Side-chain substitutions in a nanobody directed at an IrrE N-terminal-like domain

The site on this IrrE N-terminal-like domain-containing protein posed a problem of mixed chemistry. Its largely helical surface set aromatic and aliphatic side chains beside charged ones, so a binder had to cover nonpolar groups without stranding polar groups away from water. Variants of a nanobody (VHH) were compared at this site, each made from and judged against the best design so far, called the incumbent. All structures and binding effects were computed, and none was checked by experiment.

Target sequence: MNIPLRVRNLVARHDTSDPYRIAKELNCSVYFLDLPSTVNGFWKRTLRRRTIAINKNLPEWQQAAVLCHELGHIVCHGRYTAFSMRNVSYSNTRIEREADEFATYLMAYRYNLDEYYVSQFLSEGWRT

Starting nanobody sequence: QWQLVESGGGLVQAGGSLRLSCTASGFTSIFWFMGWYRQTAGNEREWVAFIDILGNADYADSVKGRFTISRDNAKNTVYLQMNSLKPEDTAVYYCATAGLGWSFRFSWGQGTPVTVSS

The predicted pose of the binder on its target:
């Protein structure tokens, strides 16, 4: 899957890189909850709605990164979620790596980091 | 594998100062977020301060105005200047880095103990 292209297209489609504005435009409900310090957040899909819960006690940058990660699932994995759950151990690992990659490319916009720098960062972060 | 190394902890009197440092070795890219957590016996780790790749800092309320975080991106090093220390600042201080999405790959050093005596 070409994750950088998916992020670029999403930002262009909505004319913003702000994950809160993107979530609103995708009809996602975002809630800030008082969660244990070991829990960053979680998401839940209902029949017609996606709900994202974010730990309100996290620093702001981490709250944004959690939201970007969940947007990665919504944009990239919405069609595969039920099918991927059958092959949990293998599909879940790749699905989570893709959502992390998506979040990294989307967060890069707020820091003016280009896609080449992000790709180098991601490849080095997993190698040694 | 890359690793984090903290230093600068120790024993200090209340009202005193310490400077902690943490260096990431074995990783050549610049981490997007570097920061500090602390932990007292019997409690969970709590975040203290974070600084992003652009140098924007954020602090827990309990340390705001007394602690200053800074970073040297060329050395992949983060610093915590701790002033006006109080006995309640006594903890093991852990360096942390992050740069990925929701499932963050936090790496933790071994920790550096700080004891503030009254």
């Amino acid at each position: 899957m070409n994750i950088p292209l998916r992020v670029r297209n999403l930002v262009a489609r909505h004319d913003t890189s702000d994950p809160y504005r993107i979530a609103k435009e995708l009809n996602c409900s975002v809630y800030f909850l008082d969660l244990p310090s070991t829990v960053n957040g979680f998401w839940k899909r209902t029949l017609r709605r996606r709900t994202i819960a974010i730990n309100k006690n996290l620093p702001e940058w981490q709250q944004a990164a959690v939201l970007c990660h969940e947007l990665g699932h919504i944009v990239c994995h919405g069609r595969y979620t039920a099918f991927s759950m059958r092959n949990v151990s293998y599909s879940n690992t790749r699905i989570e790596r893709e959502a992390d990659e998506f979040a990294t490319y989307l967060m890069a916009y707020r820091y003016n980091l280009d896609e080449y720098y992000v790709s180098q960062f991601l490849s080095e972060g997993w190698r040694t | 594998q890359w690793q984090l190394v903290e230093s600068g902890g120790g024993l200090v009197q209340a009202g005193g100062s310490l400077r902690l440092s943490c260096t990431a070795s074995g990783f050549t890219s610049i981490f997007w977020f570097m920061g500090w957590y602390r932990q007292t016996a019997g409690n969970e780790r709590e975040w203290v301060a974070f600084i992003d790749i652009l140098g924007n800092a954020d602090y827990a309320d309990s340390v705001k105005g007394r602690f200053t975080i800074s970073r040297d991106n060329a050395k992949n090093t983060v610093y915590l200047q701790m002033n006006s220390l109080k006995p309640e600042d006594t903890a093991v201080y852990y360096c942390a880095t992050a740069g990925l999405g929701w499932s963050f790959r936090f790496s933790w050093g071994q920790g550096t103990p700080v004891t503030v005596s009254s």

Residues were numbered sequentially along each chain, not by an antibody convention. All mutations were in the nanobody's binding loops, CDR1 to CDR3.

Step 1 was F50→R + S103→D. In the starting design, F50 in CDR2 lay against target W61, and S103 in CDR3 hydrogen-bonded to target D100. Predicted binding was reduced, and the starting design remained the incumbent. The variant could not be placed reliably on the target. An aspartate may have been repelled by target D100, and arginine may have been a poor substitute for a nonpolar ring, but the two effects were not separated.

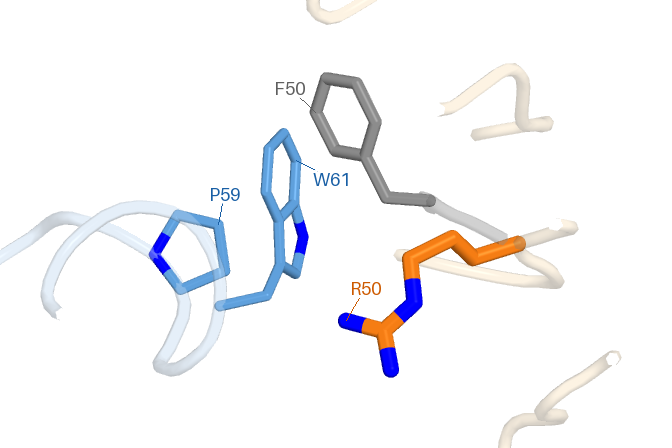
Mutation F50→R near target P59 and W61, with the old side chain in gray, the new one in orange and target residues in blue. In every panel, a dashed line is a polar contact in that particular model; the text follows the consensus of the predictions, so the two can differ.

Step 2 combined S29→M + F33→E in CDR1. S29 had touched target F121 and formed backbone and side-chain hydrogen bonds to target E124, while F33 had rested on target W61 and Y111. Computed binding went down sharply, and the pair was discarded. No dependable binding geometry emerged. Methionine lacks the serine hydroxyl, and glutamate would put a charge against two aromatic rings, so either could have contributed.

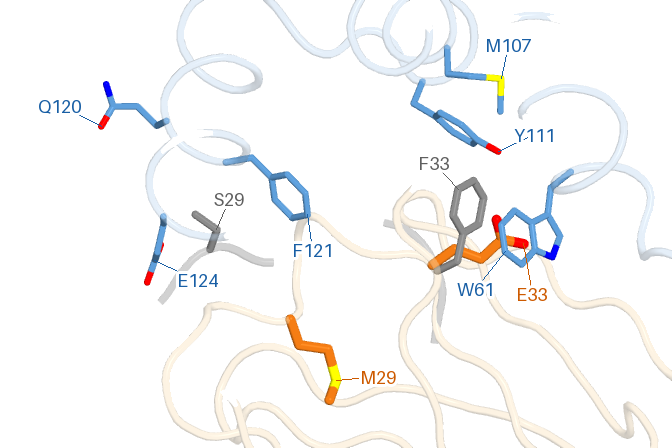
S29→M + F33→E, laid onto the earlier design's pose, with target W61, M107, Y111, F121 and E124.

Step 3, N56→K, altered a CDR2 residue that had no persistent contact with the target. It was predicted to boost binding, and the variant became the incumbent. The lysine made no lasting contact either. Elsewhere, binder I53 left target L113, binder F104 stopped packing against target Q62, and binder W102 lost a backbone hydrogen bond to target N40. These changes did not explain the gain.

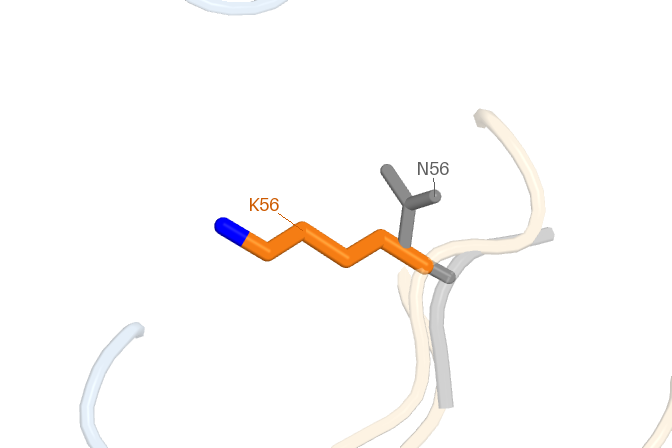
N56→K, with no target residue close enough to be drawn.

Step 4 was W32→L in CDR1. The tryptophan had spread across target T104, M107, A108, Y111, L113, Y117, V118 and F121. The mutation was predicted to destabilize the complex and was not kept. Leucine only grazed target Y111, L113 and F121, and binder S29 also lost its packing against F121. The smaller, branched side chain probably could not cover this broad hydrophobic patch as a flat ring system did.

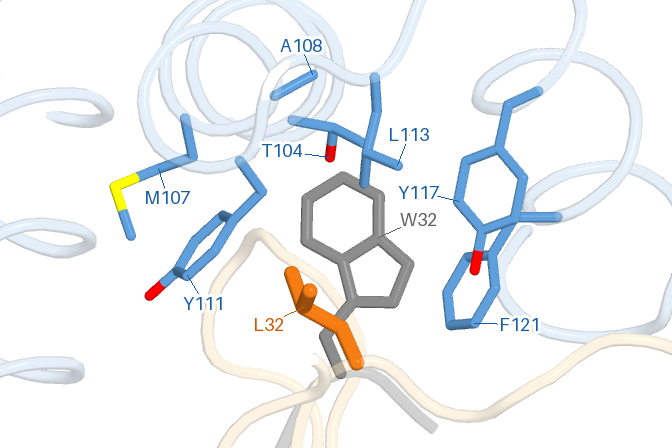
W32→L among target T104, M107, A108, Y111, L113, Y117 and F121.

Step 5 introduced F106→L in CDR3, where phenylalanine had contacted target W61 and Q62. Predicted binding improved, and the mutation joined K56 in the incumbent. Leucine kept only the contact with W61, while binder L100 traded target T104 and M107 for F121. A smaller hydrophobic group may have fitted better beside W61 and let the loop settle differently.

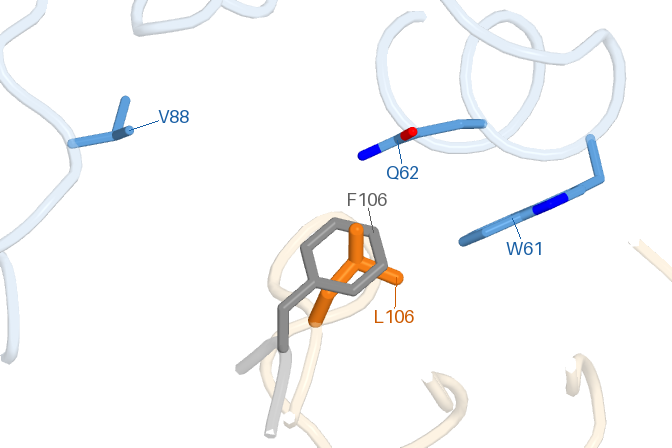
F106→L beside target W61, Q62 and V88.

Step 6 paired S29→K + F104→S. S29 had engaged target F121 and E124, whereas F104 in CDR3 only brushed target Q62 and D100 at this stage. The pair was predicted to diminish binding, and the incumbent stood. K29 found no stable partner, S104 scarcely reached target N40, and the nanobody shifted. Binder Y37 and S103 gained hydrogen bonds to target Q62, but binder F27 and T28 lost their hold on target E124. Disruption around E124 was a plausible cause, although removal of the F104 ring may also have mattered.

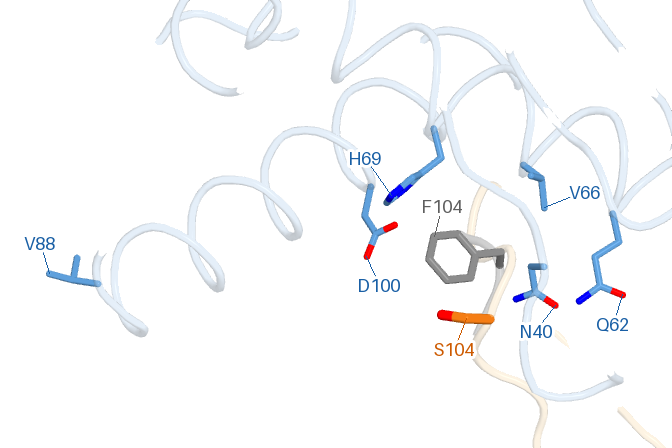
F104→S with target N40, Q62, V66, H69, V88 and D100.

Step 7 was F31→I + S103→G. F31 in CDR1 had made only glancing contact with target F121, as had S103 with target D100. Computed binding went up, and both mutations were carried into the incumbent. I31 had no regular contact with the target, and G103 sat lightly against target D100 and T104. The new interactions lay elsewhere: binder W32 packed against target Y111, binder W102 met target W126, and framework Y37 hydrogen-bonded to target Q62. Trimming marginal side chains may have helped their neighbors seat, but neither mutation could be credited alone.

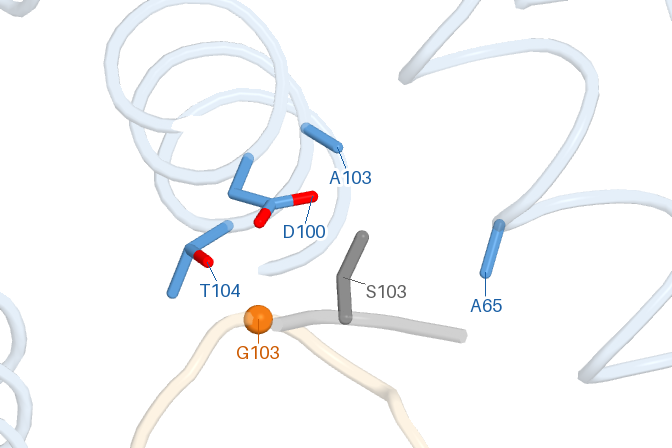
S103→G near target A65, D100, A103 and T104.

Step 8, G99→A, added a methyl group to a CDR3 residue that had just reached target F121. Predicted binding was essentially unchanged, so glycine was retained. Alanine had no consistent contact. Binder L100 gained packing against target F121, while binder W32 lost target V118, the Y37 hydrogen bond disappeared, and framework E44 stopped packing against target S37. The methyl group apparently was accommodated but offered the target nothing.

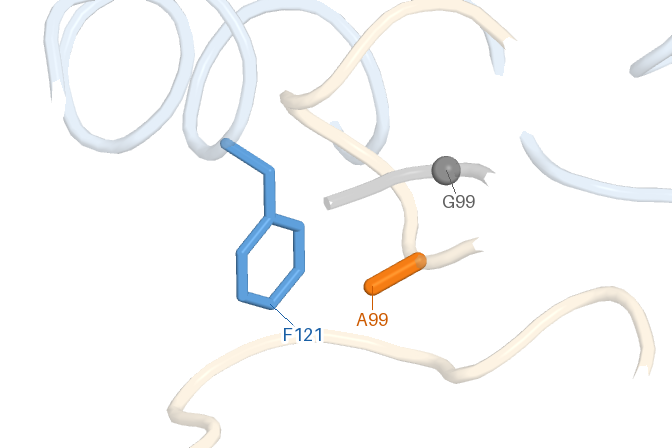
G99→A beside target F121.

Step 9 combined F50→I + L106→Q. Both original residues had leaned on target W61, and F50 also on target P59. Predicted binding was greatly reduced, and the variant was set aside. I50 still touched W61, but Q106 was disengaged. The pose moved, separating binder W2 from target T128 and binder F27 from target F121 and E124. Shrinking one nonpolar partner of W61 while making another polar probably loosened that part of the interface, with effects extending to CDR1.

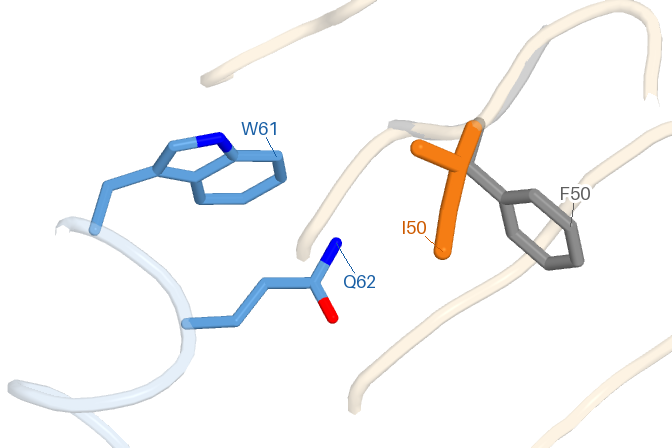
F50→I with target W61 and Q62, the old binder laid onto the new pose.

Step 10 was W102→I in CDR3, where tryptophan had lain against target R97 and W126. Computed binding stayed about level, and the incumbent was kept. Isoleucine preserved both contacts and added target D100, although binder W32 lost its packing against target Y111. An aliphatic group thus seemed able to stand in for the indole here.

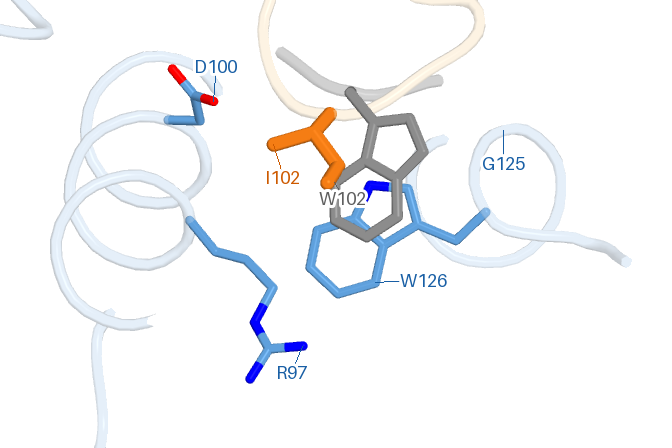
W102→I with target R97, D100, G125 and W126.

Step 11, I53→L, moved the branch point of a CDR2 side chain that had rested on target Y111. The mutation was predicted to leave binding much as it was and was not adopted. Leucine met the same tyrosine, binder D52 gained a hydrogen bond to it, and binder W32 lost target V118. Either isomer appeared to offer the ring an adequate nonpolar surface.

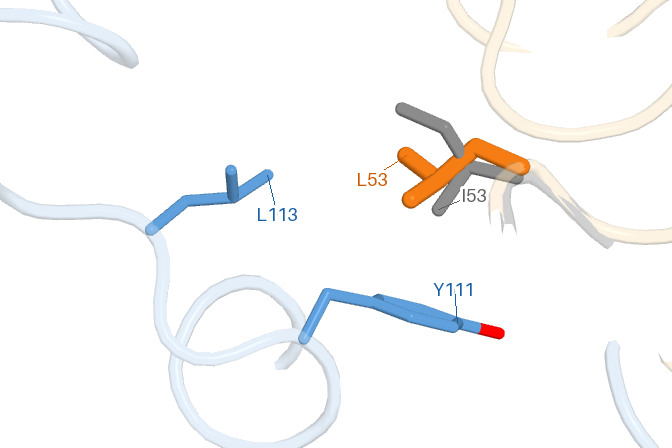
I53→L near target Y111 and L113.

Step 12 made the same exchange in CDR1, I30→L, at a residue that had skimmed target Y117 and F121. Predicted binding was effectively unchanged, and I30 stayed. Leucine touched the same residues just as lightly, consistent with a peripheral position insensitive to branching. Binder W102 picked up target E101 and L122, while binder Y37 lost its hydrogen bond to target Q62.

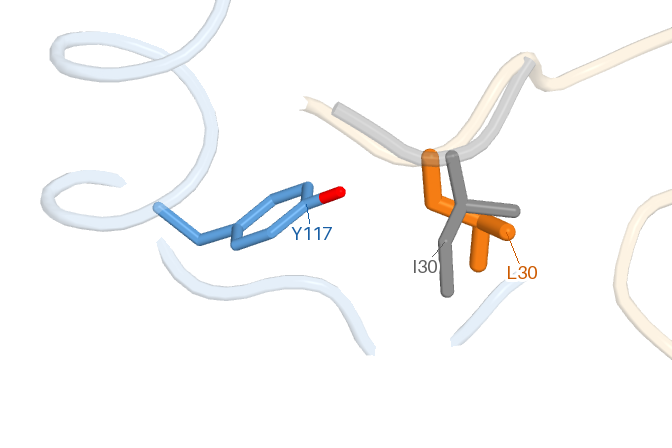
I30→L beside target Y117.

Step 13 was W32→F + G103→T. W32 had covered target T104, M107, A108, Y111, L113, V118 and F121, and G103 had lightly touched target D100 and T104. Computed binding remained about the same, and neither mutation was taken forward. Phenylalanine packed against target Y111, L113 and F121, while threonine made no sustained contact. In a shifted pose, binder I30 reached target F121 and binder L100 reached target A108 and Y111, though binder W2 and F27 lost contacts. An aromatic ring, helped by its neighbors, may have covered the patch where leucine at position 32 had not, but the accompanying mutation left this uncertain.

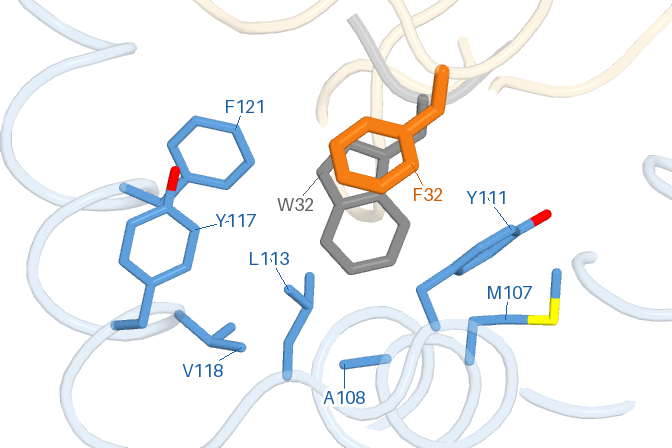
W32→F among target M107, A108, Y111, L113, Y117, V118 and F121.

Step 14 paired F50→I + L106→K. In the incumbent, F50 contacted target P59 and W61, and L106 also adjoined W61. The pair was predicted to destabilize the complex severely and was dropped. The modeled placement was too uncertain for contacts to be assigned. A charge beside target W61 was plausibly costly, but because step 9 also contained F50→I, the isoleucine could have accounted for much of both losses.

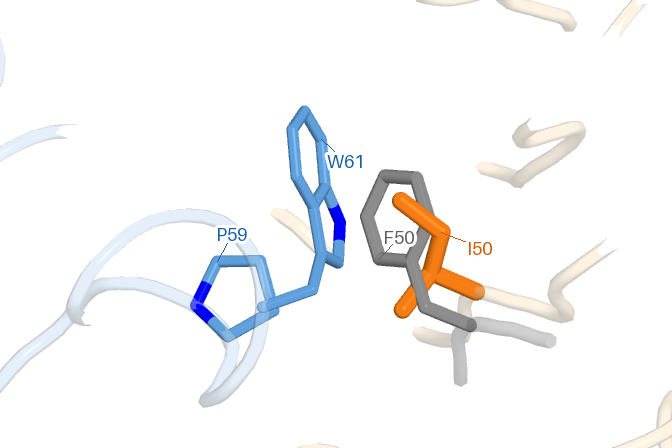
F50→I near target P59 and W61.

Step 15 introduced L100→D + F104→R in CDR3. L100 had made faint contact with target F121, G125 and T128, while F104 was by now nestled among target W61, A65, A103, T104 and M107. Computed binding went down steeply, leaving the incumbent in place. The arginine formed a salt bridge with target E96, and the new aspartate lay at the fringe of target D100 and W126. The nanobody shifted and made some new contacts, but binder S29, W102 and L106 lost their packing against target F121, W126 and W61, respectively. The salt bridge probably could not repay the lost hydrophobic burial, and bringing two carboxylates together may have added to the cost.

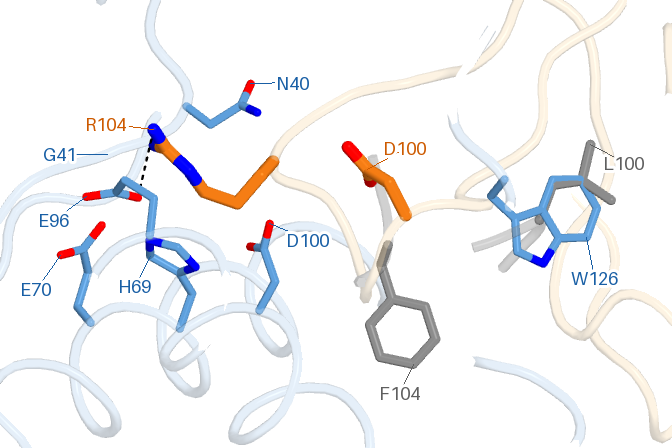
L100→D + F104→R with target N40, H69, E70, E96, D100 and W126, the old binder laid onto the new pose.

Step 16, G103→Y, placed a large ring where glycine had only bordered target D100 and T104. Predicted binding was about unchanged, and glycine was kept. Tyrosine packed against target D100, E101, L122 and W126, but framework Y37 lost its hydrogen bond to target Q62, and framework E44 lost packing and a hydrogen bond at target S37. The position evidently had room for bulk, with the local gain perhaps offset by the framework losses.

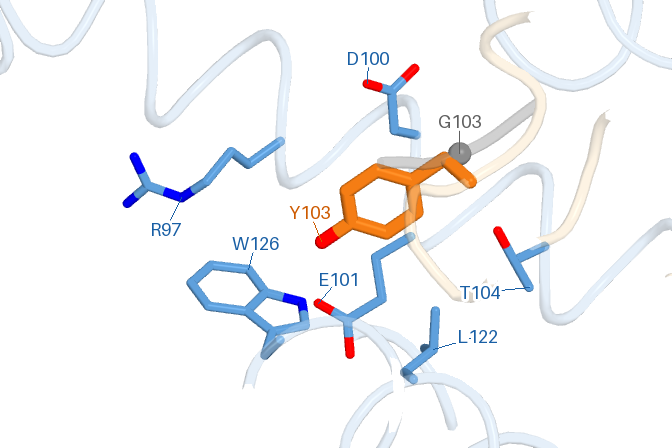
G103→Y with target R97, D100, E101, T104, L122 and W126.

Step 17 was F33→M + G101→W. F33 had contacted target W61, M107 and Y111, and G101 in CDR3 had grazed target L122 and G125. The pair was predicted to diminish binding and was not retained. Methionine kept W61 and Y111 but lost M107, the tryptophan lay against target G125, and binder L100 gained a backbone hydrogen bond to target T104. A flexible chain may have filled the space less well than the phenyl ring, or replacing glycine may have strained the loop.

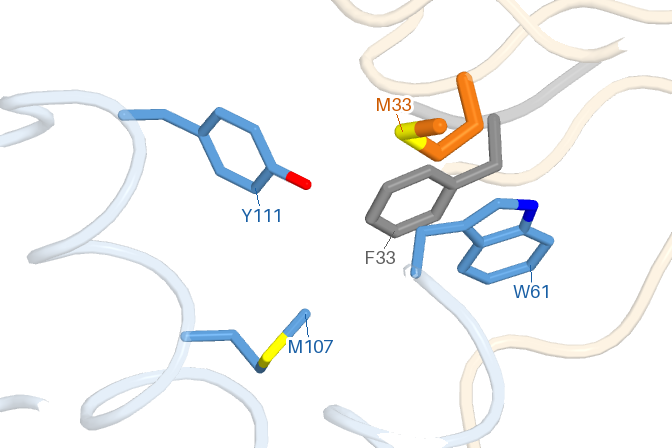
F33→M with target W61, M107 and Y111.

The best design overall was the incumbent established at step 7, carrying F31→I + N56→K + S103→G + F106→L. Its predicted binding was greatly improved over the start, and its interface was modeled with confidence.

Final nanobody sequence: QWQLVESGGGLVQAGGSLRLSCTASGFTSIIWFMGWYRQTAGNEREWVAFIDILGKADYADSVKGRFTISRDNAKNTVYLQMNSLKPEDTAVYYCATAGLGWGFRLSWGQGTPVTVSS

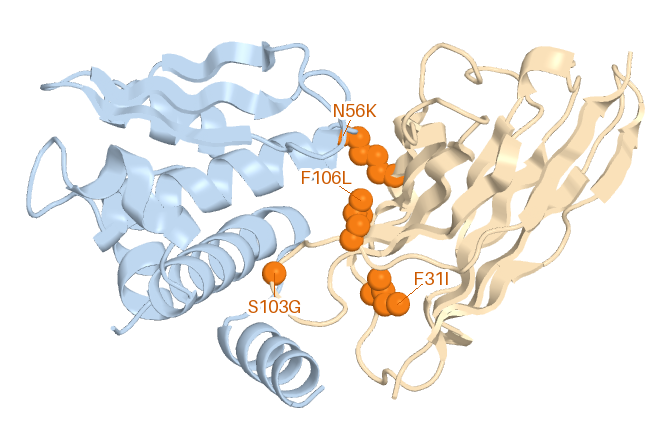
The whole final complex, with the target in pale blue, the nanobody in pale orange and side chains differing from the start as orange spheres.

Taken together, the predictions favored nonpolar cover over two adjoining parts of the target. The patch around target Y111, L113 and F121 was suited by an aromatic residue at binder position 32, with I53 or a similar side chain beside it. Target W61 was surrounded by binder F33, F50, F104 and L106, with leucine preferred to phenylalanine at 106; support for the three retained phenylalanines came only from their contacts and from paired mutations. Polar contacts complemented this core, notably hydrogen bonds from the small hydroxyl-bearing binder residues T28 and S29 to target E124, and a salt bridge from binder R105 to target D100. Binder positions 30, 53, 99, 102 and 103 accepted the uncharged replacements tried, and lysine was favored at 56 for no evident structural reason. The predictions argued against leucine at binder position 32, and against combinations that put long side chains at 29 or charged or polar groups in place of the hydrophobic residues around target W61.